The target is a protein tyrosine phosphatase.

Target sequence: MTRVAICFVCLGNICRSPTAEGVMRHQVDAAGLADHIEIDSAGTGDWHVGEPPDTRAQAAARTRGYDLSTLRARQVSADDFERFDLLLAMDEANLAELRRRCPSAHRDKVRLLMEFAPDATETEVADPYFGGAQGFEQVLDQVERACEGLLDTLRARIAR

Starting minibinder sequence: QEILKDEEDVYKLKKRIHLAAYFIMDQYKAGRPGVDEEVLRKVFAILLEIAKKYLEEEDYEFVKEDLDKYLRKKLGE

Co-folded model of the target and the binder:
Amino acid sequence: MTRVAICFVCLGNICRSPTAEGVMRHQVDAAGLADHIEIDSAGTGDWHVGEPPDTRAQAAARTRGYDLSTLRARQVSADDFERFDLLLAMDEANLAELRRRCPSAHRDKVRLLMEFAPDATETEVADPYFGGAQGFEQVLDQVERACEGLLDTLRARIAR
Amino acid sequence: QEILKDEEDVYKLKKRIHLAAYFIMDQYKAGRPGVDEEVLRKVFAILLEIAKKYLEEEDYEFVKEDLDKYLRKKLGE
């Protein structure tokens, strides 16, 4: 059934990573791969554990047809490095923190999300939490492009 | 009064205050010697004083609400 498991990771798990989870869920469902790809998200920090996504992130996602309302923030745990085939960091700080926590045997699982964006000139999805409304639209733009490339990569893995 | 006007500087300060609060709470929860609840609360108060000094009222209130909520949540209040 499930052939690959991925986890999107940012700091608080209320803005960037739940947006990526919702976008990826949409693309995976549209591709008919829901039974093959497990998708989750988490935060490196515990600032917002238990909270729903930021209302600004939810509003921006909703205008594009993504419903994030059922997601709840959680913190990355040691089990995540075993359970997931890829942990996808939003920025360099997220990446460094994941690598610091990651057992050495699993460090190749930890990657920047934007590595998968086909034409990206930017390597990071910047944290929109402390900025204005444009930041949430930029997250959606970047995440949509990166998830398209990620899905193409995962299809190849699943097809064997 | 040294209120920041550059949007990037405001963004960076708010983020750095958040990360500092996270860091000191981790030290407290880990039982770091010298980091008891009194020290924790003093550090949070210092972070809020920095926010008050450099951020306009709306941004200061945003930071204050976040830090107060986080402190209550982590201390079981």

All structures here are predicted, and every effect on binding is computed from them rather than measured.

## Step 1

Binder Lys15, in helix 1, rests against target Phe130, and binder Lys69, in helix 3, forms a salt bridge with target Glu51. Does K15W+K69N tighten or loosen the modelled complex?

Result: It loosens it, so the starting design remains the current lead. No reliable binding arrangement emerges, and either replacement could be responsible.

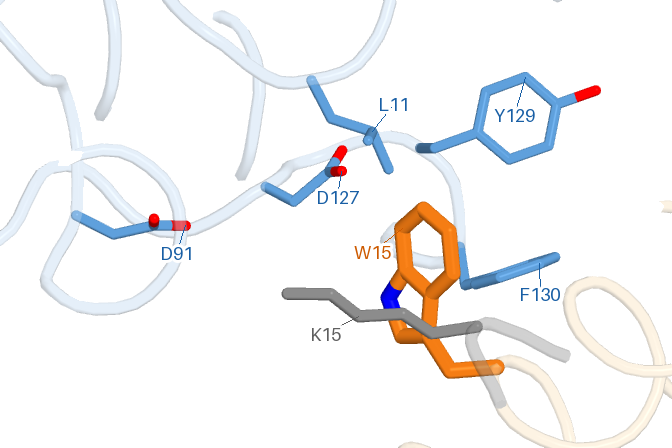
K15W near target Asp127, Tyr129 and Phe130, with the old side chain gray, the new one orange and target residues blue. Here and below, any dashes link polar atoms that lie close in one sampled model; only those that persist from model to model count as bonds in the text.

## Step 2

Binder His18 touches target Trp47 and Phe130, while binder Lys73 hydrogen-bonds to the backbone of target Val49. Does H18M+K73E impair predicted binding?

Result: Yes, and the binder cannot be placed with confidence. Reversing a charge near the target's acidic loop may contribute, but that replacement is not tested alone.

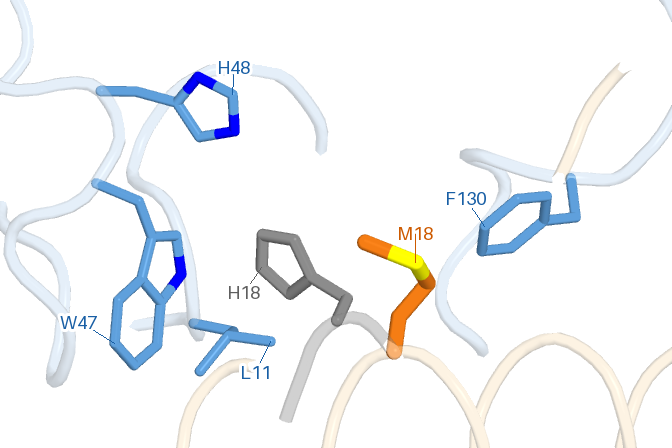
H18M near target Trp47, His48 and Phe130.

## Step 3

Binder Phe62 lies against target Tyr129, and binder Tyr70 hydrogen-bonds to target Asp46 and touches Trp47. Does F62D+Y70I improve predicted binding?

Result: No, it is roughly neutral and is not kept. Asp62 has no lasting contact, and Ile70 only grazes target Trp47. The binder shifts, its Lys29 pairing with target Asp46 and its Lys73 bonding to the Trp47 backbone, which may offset the losses.

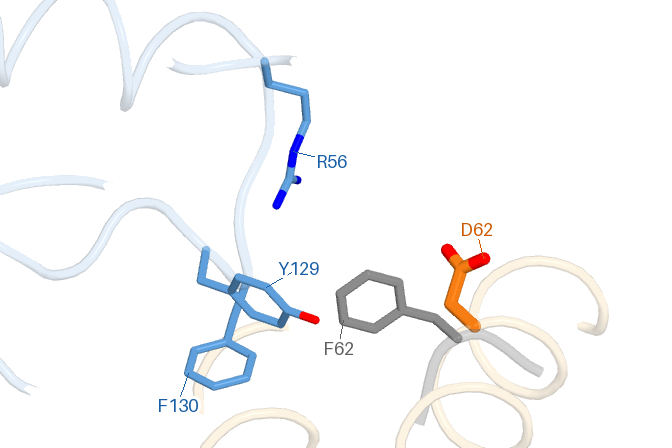
F62D near target Arg56, Tyr129 and Phe130.

## Step 4

Binder His18 contacts target Trp47 and Phe130, and binder Lys74, in helix 3, forms a salt bridge with target Asp46. Would you expect H18T+K74H to loosen the binder's hold?

Result: No, the predicted hold tightens, and this becomes the current lead. Thr18 keeps the same partners, and His74 rests against target Asp46. Binder Lys29 now forms a salt bridge with that aspartate, and binder Tyr22 reaches target Leu11. These contacts may explain the gain, though neither replacement can be credited alone.

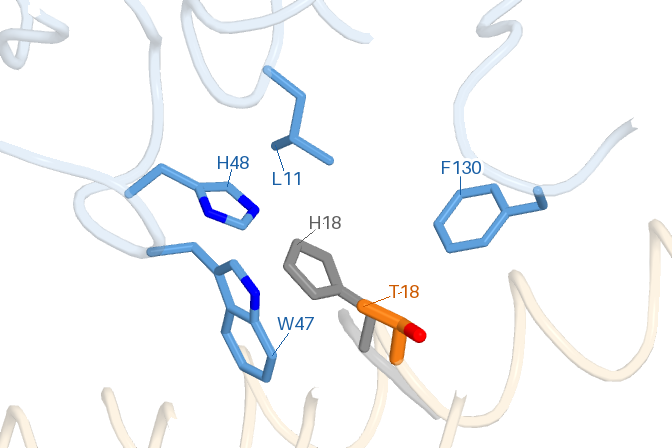
H18T near target Leu11, Trp47 and Phe130.

## Step 5

Binder Lys14 and Lys15 both lean on target Phe130, and Lys14 also hydrogen-bonds to its backbone. In the model, does K14I+K15L tighten or loosen the complex?

Result: It loosens it greatly, leaving no dependable arrangement. Hydrocarbon side chains might seem to suit a phenylalanine, but they lack lysine's charged, hydrogen-bonding tip, which probably matters here.

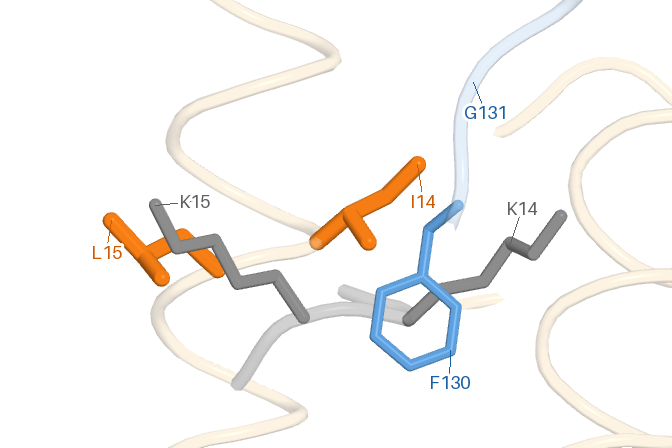
K14I+K15L near target Phe130 and Gly131.

## Step 6

Binder Tyr22, in helix 1, sits against target Leu11 and Trp47. Does Y22F impair predicted binding?

Result: Yes. Phe22 touches target Gly45 in place of those partners. Only the hydroxyl is removed, so it may help position the ring.

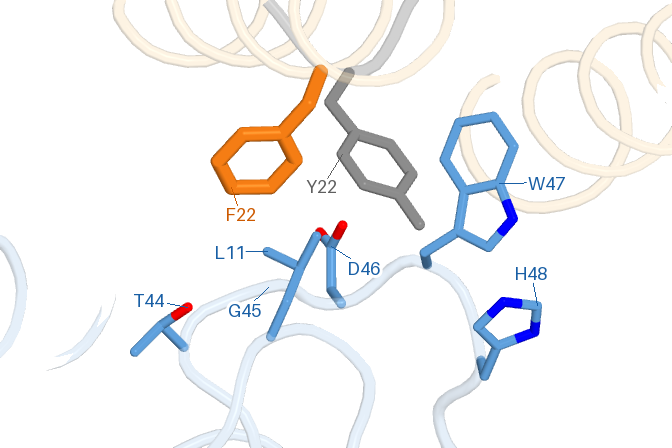
Y22F near target Leu11, Gly45 and Trp47.

## Step 7

Binder Tyr11, in helix 1, hydrogen-bonds to the backbone of target Asp127 and touches Phe130 and Gly131. Does Y11F improve predicted binding?

Result: No, it makes it far worse, and the model finds no convincing placement. Phenylalanine preserves the ring, which suggests that the hydroxyl's bond to the target backbone is an important anchor.

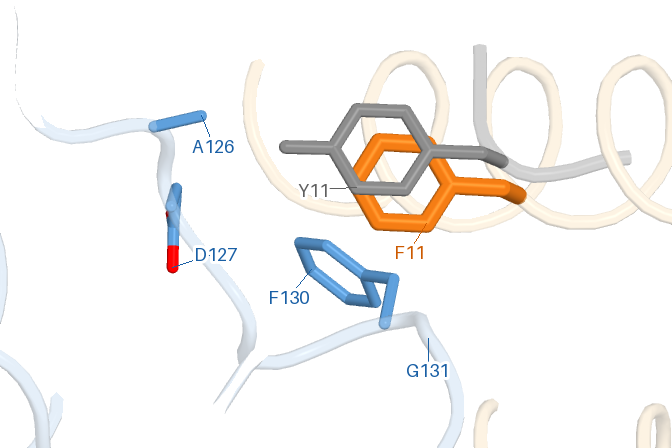
Y11F near target Asp127, Phe130 and Gly131.

## Step 8

Binder Lys15 contacts target Phe130, and binder Tyr22 contacts target Leu11 and Trp47. Would you expect K15F+Y22M to loosen the hold?

Result: Yes, the predicted hold loosens sharply, and the binder's position becomes uncertain. Position 15 loses its charge and position 22 its ring, and this step cannot separate their effects.

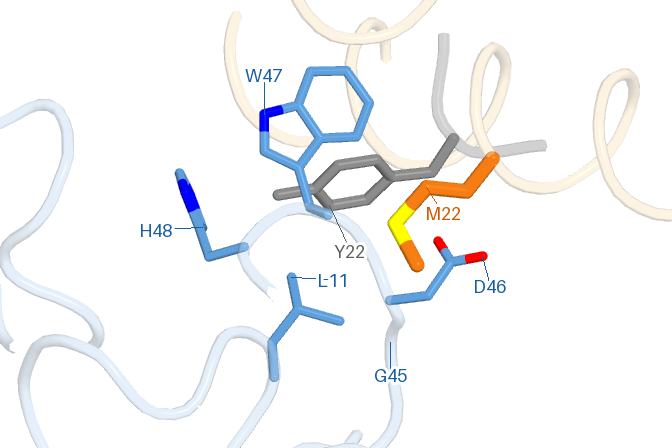
Y22M near target Leu11, Trp47 and His48.

## Step 9

Binder Lys14 lies along target Phe130 and hydrogen-bonds to its backbone. Does K14L tighten or loosen the computed complex?

Result: It loosens it. Leu14 still touches Phe130, but the hydrogen bond is gone. The binder shifts, its Tyr11 losing the bond to target Asp127 and its Lys15 approaching the similarly charged target Arg16. Lys14 therefore seems to help align helix 1.

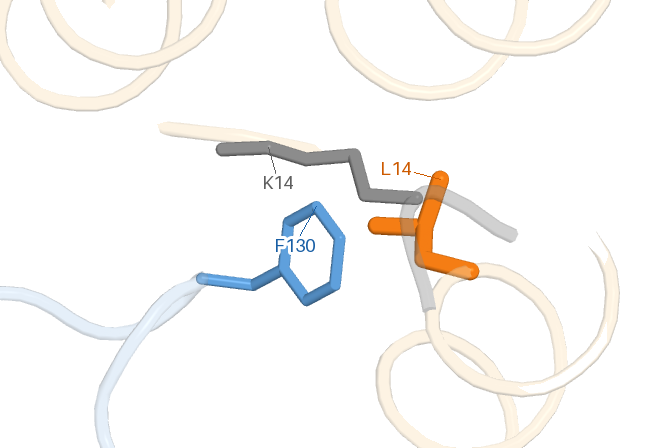
K14L beside target Phe130.

## Step 10

Binder Lys15 rests on target Phe130. Does K15F alone impair predicted binding?

Result: Yes, severely, with no trustworthy arrangement to inspect. This replacement could account for the loss in step 8 by itself. The site may need lysine's positive charge or its flexibility.

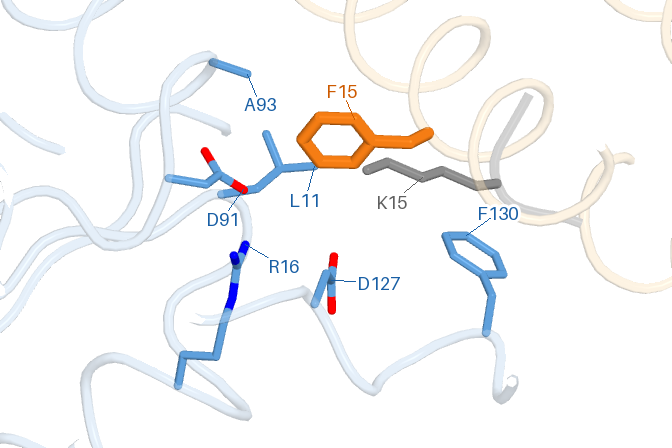
K15F near target Asp91, Asp127 and Phe130.

## Step 11

Binder His74, near the end of helix 3, touches target Asp46. Does H74L improve predicted binding?

Result: Yes, and this becomes the current lead. Leu74 itself makes no persistent target contact. Binder Tyr22 gains a hydrogen bond to target His48, and binder Asp26 to target Trp47. Meanwhile binder Thr18 and Ala21 leave Trp47, and Tyr22 leaves target Leu11. The benefit appears indirect, perhaps through a better fit of this target loop against helix 1.

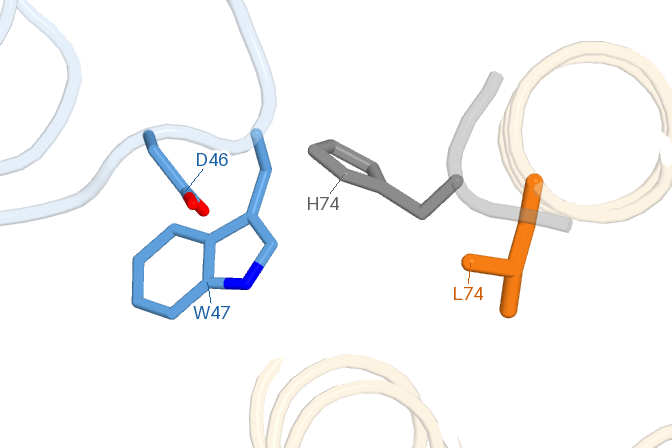
H74L near target Asp46 and Trp47.

## Step 12

In helix 1, binder Lys15 touches target Phe130, and binder Lys29 forms a salt bridge with target Asp46. Would you expect K15L+K29P to loosen the hold?

Result: Yes, the predicted hold is far weaker, and no clear placement emerges. Proline cannot form the salt bridge and tends to disrupt helices, while losing Lys15 may be damaging in itself.

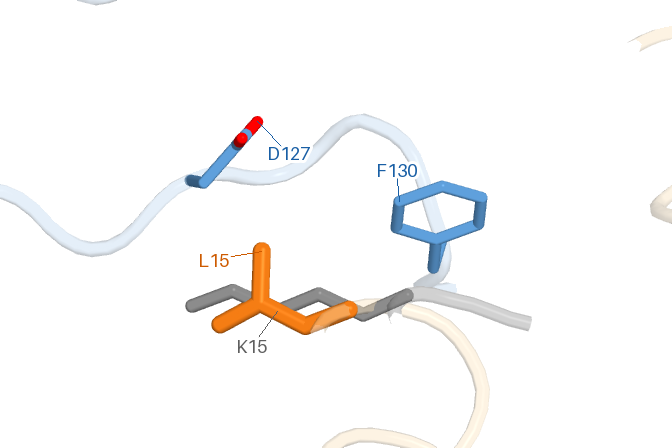
K15L near target Asp127 and Phe130.

## Step 13

Binder Tyr11 bonds to the backbone of target Asp127 and touches Phe130 and Gly131. Binder Asp26 hydrogen-bonds to target Trp47 but sits near the negative charge of target Asp46. Does Y11R+D26T tighten or loosen the modelled complex?

Result: It loosens it greatly. Arg11 retains only the Phe130 contact, and Thr26 has no regular partner. Any relief from charge repulsion is apparently outweighed by the lost hydrogen bonds and packing.

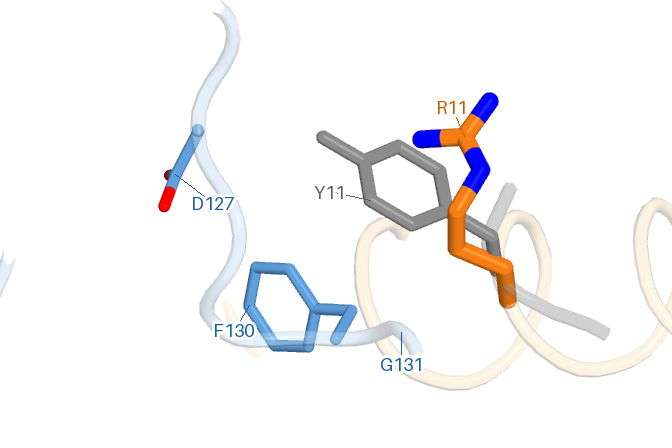
Y11R near target Asp127, Phe130 and Gly131.

## Step 14

Binder Phe62, in helix 3, nestles against target Arg56 and Tyr129. Does F62Q impair predicted binding?

Result: Yes. Gln62 only brushes those residues, probably because a smaller, polar side chain cannot supply the ring's broad surface. Aspartate also loses contact in step 3, where a second replacement and a shifted binder may mask the cost.

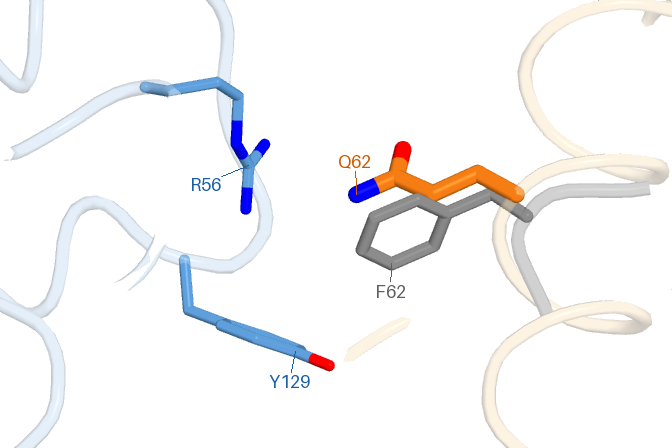
F62Q near target Arg56 and Tyr129.

## Step 15

Binder Tyr11 bonds to the backbone of target Asp127 and lies against Phe130 and Gly131, while binder Thr18 also touches Phe130. Does Y11K+T18W improve predicted binding?

Result: No, it makes it much worse. Lys11 touches only target Gly131. Trp18 reaches target Leu11 as well as Phe130, but binder Asp26 separates from target Trp47. The added packing seems unable to make up for these losses.

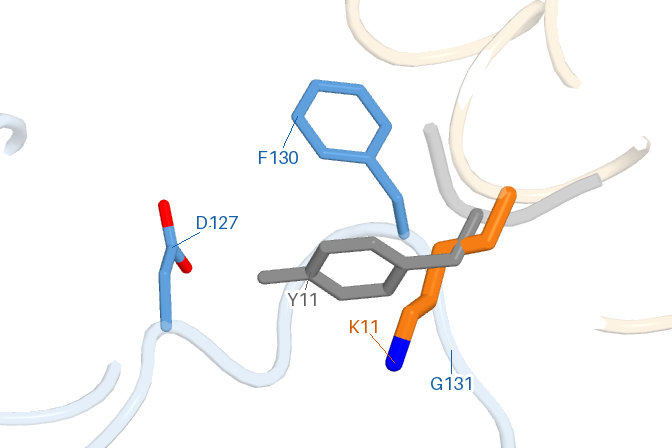
Y11K near target Asp127, Phe130 and Gly131.

## Step 16

In helix 1, binder Thr18 contacts target Phe130, while binder Ala20 has no consistent target partner. Would you expect T18H+A20M to loosen the hold?

Result: No, the predicted hold tightens, and this becomes the current lead. The restored His18 touches Phe130, Met20 has no lasting target contact, and binder Tyr22 loses its bond to target His48. The contacts do not explain the gain, and either replacement could be its source.

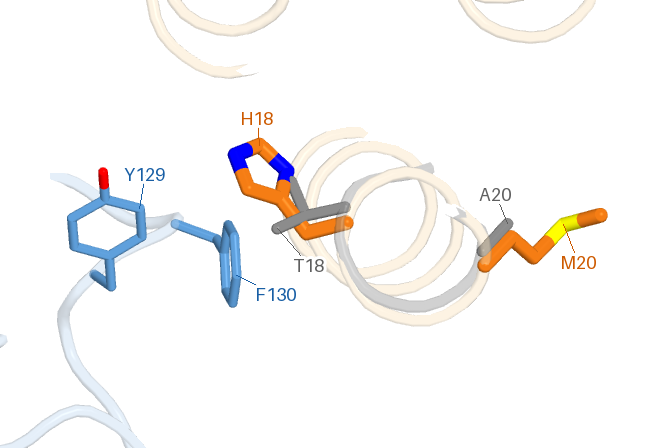
T18H+A20M with target Tyr129 and Phe130.

## Step 17

Binder Lys14 and Lys15 both contact target Phe130, with Lys14 bonded to its backbone. In the model, does K14L+K15Q tighten or loosen the complex?

Result: It loosens it greatly. Leu14 stays against Phe130, while Gln15 only skims target Asp127 and Phe130. The binder shifts and gains contact with target Leu11, but its Tyr11 and Asp26 lose their hydrogen bonds. As in step 9, removing lysine seems to misalign the helix, even with polar glutamine at position 15.

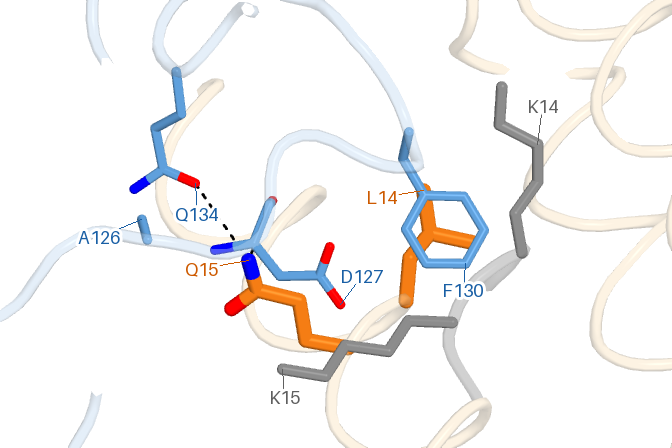
K14L+K15Q near target Asp127 and Phe130.

## Step 18

Binder Tyr11 and Lys14 hydrogen-bond to the backbones of target Asp127 and Phe130, respectively. Does Y11F+K14Y impair predicted binding?

Result: Yes, severely, and the model cannot settle on a placement. Y11F alone is very damaging in step 7, so the effect of Tyr14 is unclear, beyond its failure to rescue the design.

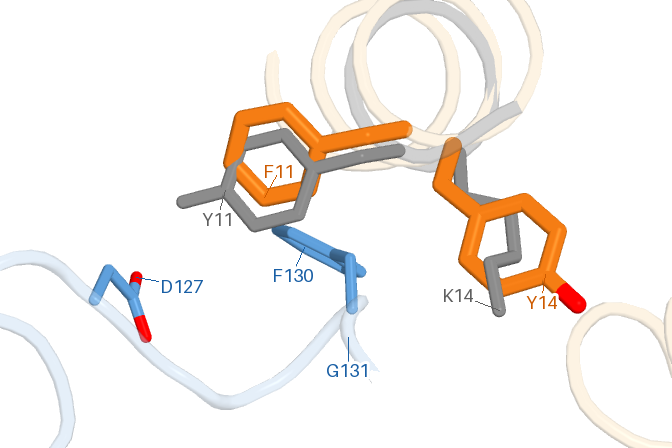
Y11F+K14Y near target Asp127, Phe130 and Gly131.

## Which design comes out best?

The lead from step 16 is best overall, with far better predicted binding than the start. It descends through steps 4 and 11, but because position 18 returns to histidine, its net change is A20M+K74L.

Final sequence: QEILKDEEDVYKLKKRIHLMAYFIMDQYKAGRPGVDEEVLRKVFAILLEIAKKYLEEEDYEFVKEDLDKYLRKLLGE

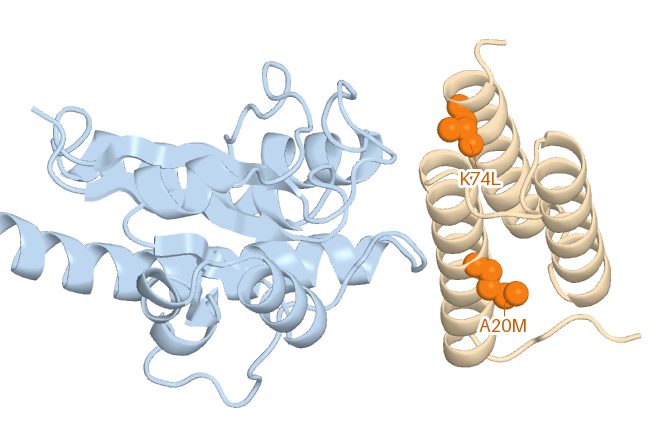
The whole final complex, with the target pale blue, the binder pale orange and the side chains changed by A20M+K74L as orange spheres.

## What does this target want from a binder?

Above all, the predictions favor keeping binder Tyr11, Lys14 and Lys15 against the target loop from Asp127 to Gly131. Tyr11 and Lys14 combine packing with hydrogen bonds to the target backbone, while Lys15 lies against Phe130. Every design that replaces any of them fares worse. At binder position 18, both histidine and threonine maintain contact with Phe130.

Along the target loop from Asp46 to Glu51, the favored design sets Tyr22 and Met25 against target Trp47, with binder Asp26 hydrogen-bonded to it. Binder Lys29 and Lys69 pair with target Asp46 and Glu51, and binder Tyr70 and Lys73 bond to target His48 and the Val49 backbone. Target Tyr129 is met by the binder's aromatic Phe62 and hydrogen-bonding Asp66. Of these binder positions, only 22 and 62 are tested individually, and they favor tyrosine over phenylalanine and phenylalanine over glutamine, respectively.

The predictions argue against removing the hydroxyl from Tyr11 or Tyr22, and against trading Lys14 or Lys15 for hydrophobic residues merely because they face an aromatic ring. They also favor looking beyond direct contacts, since neither Met20 nor Leu74 consistently touches the target.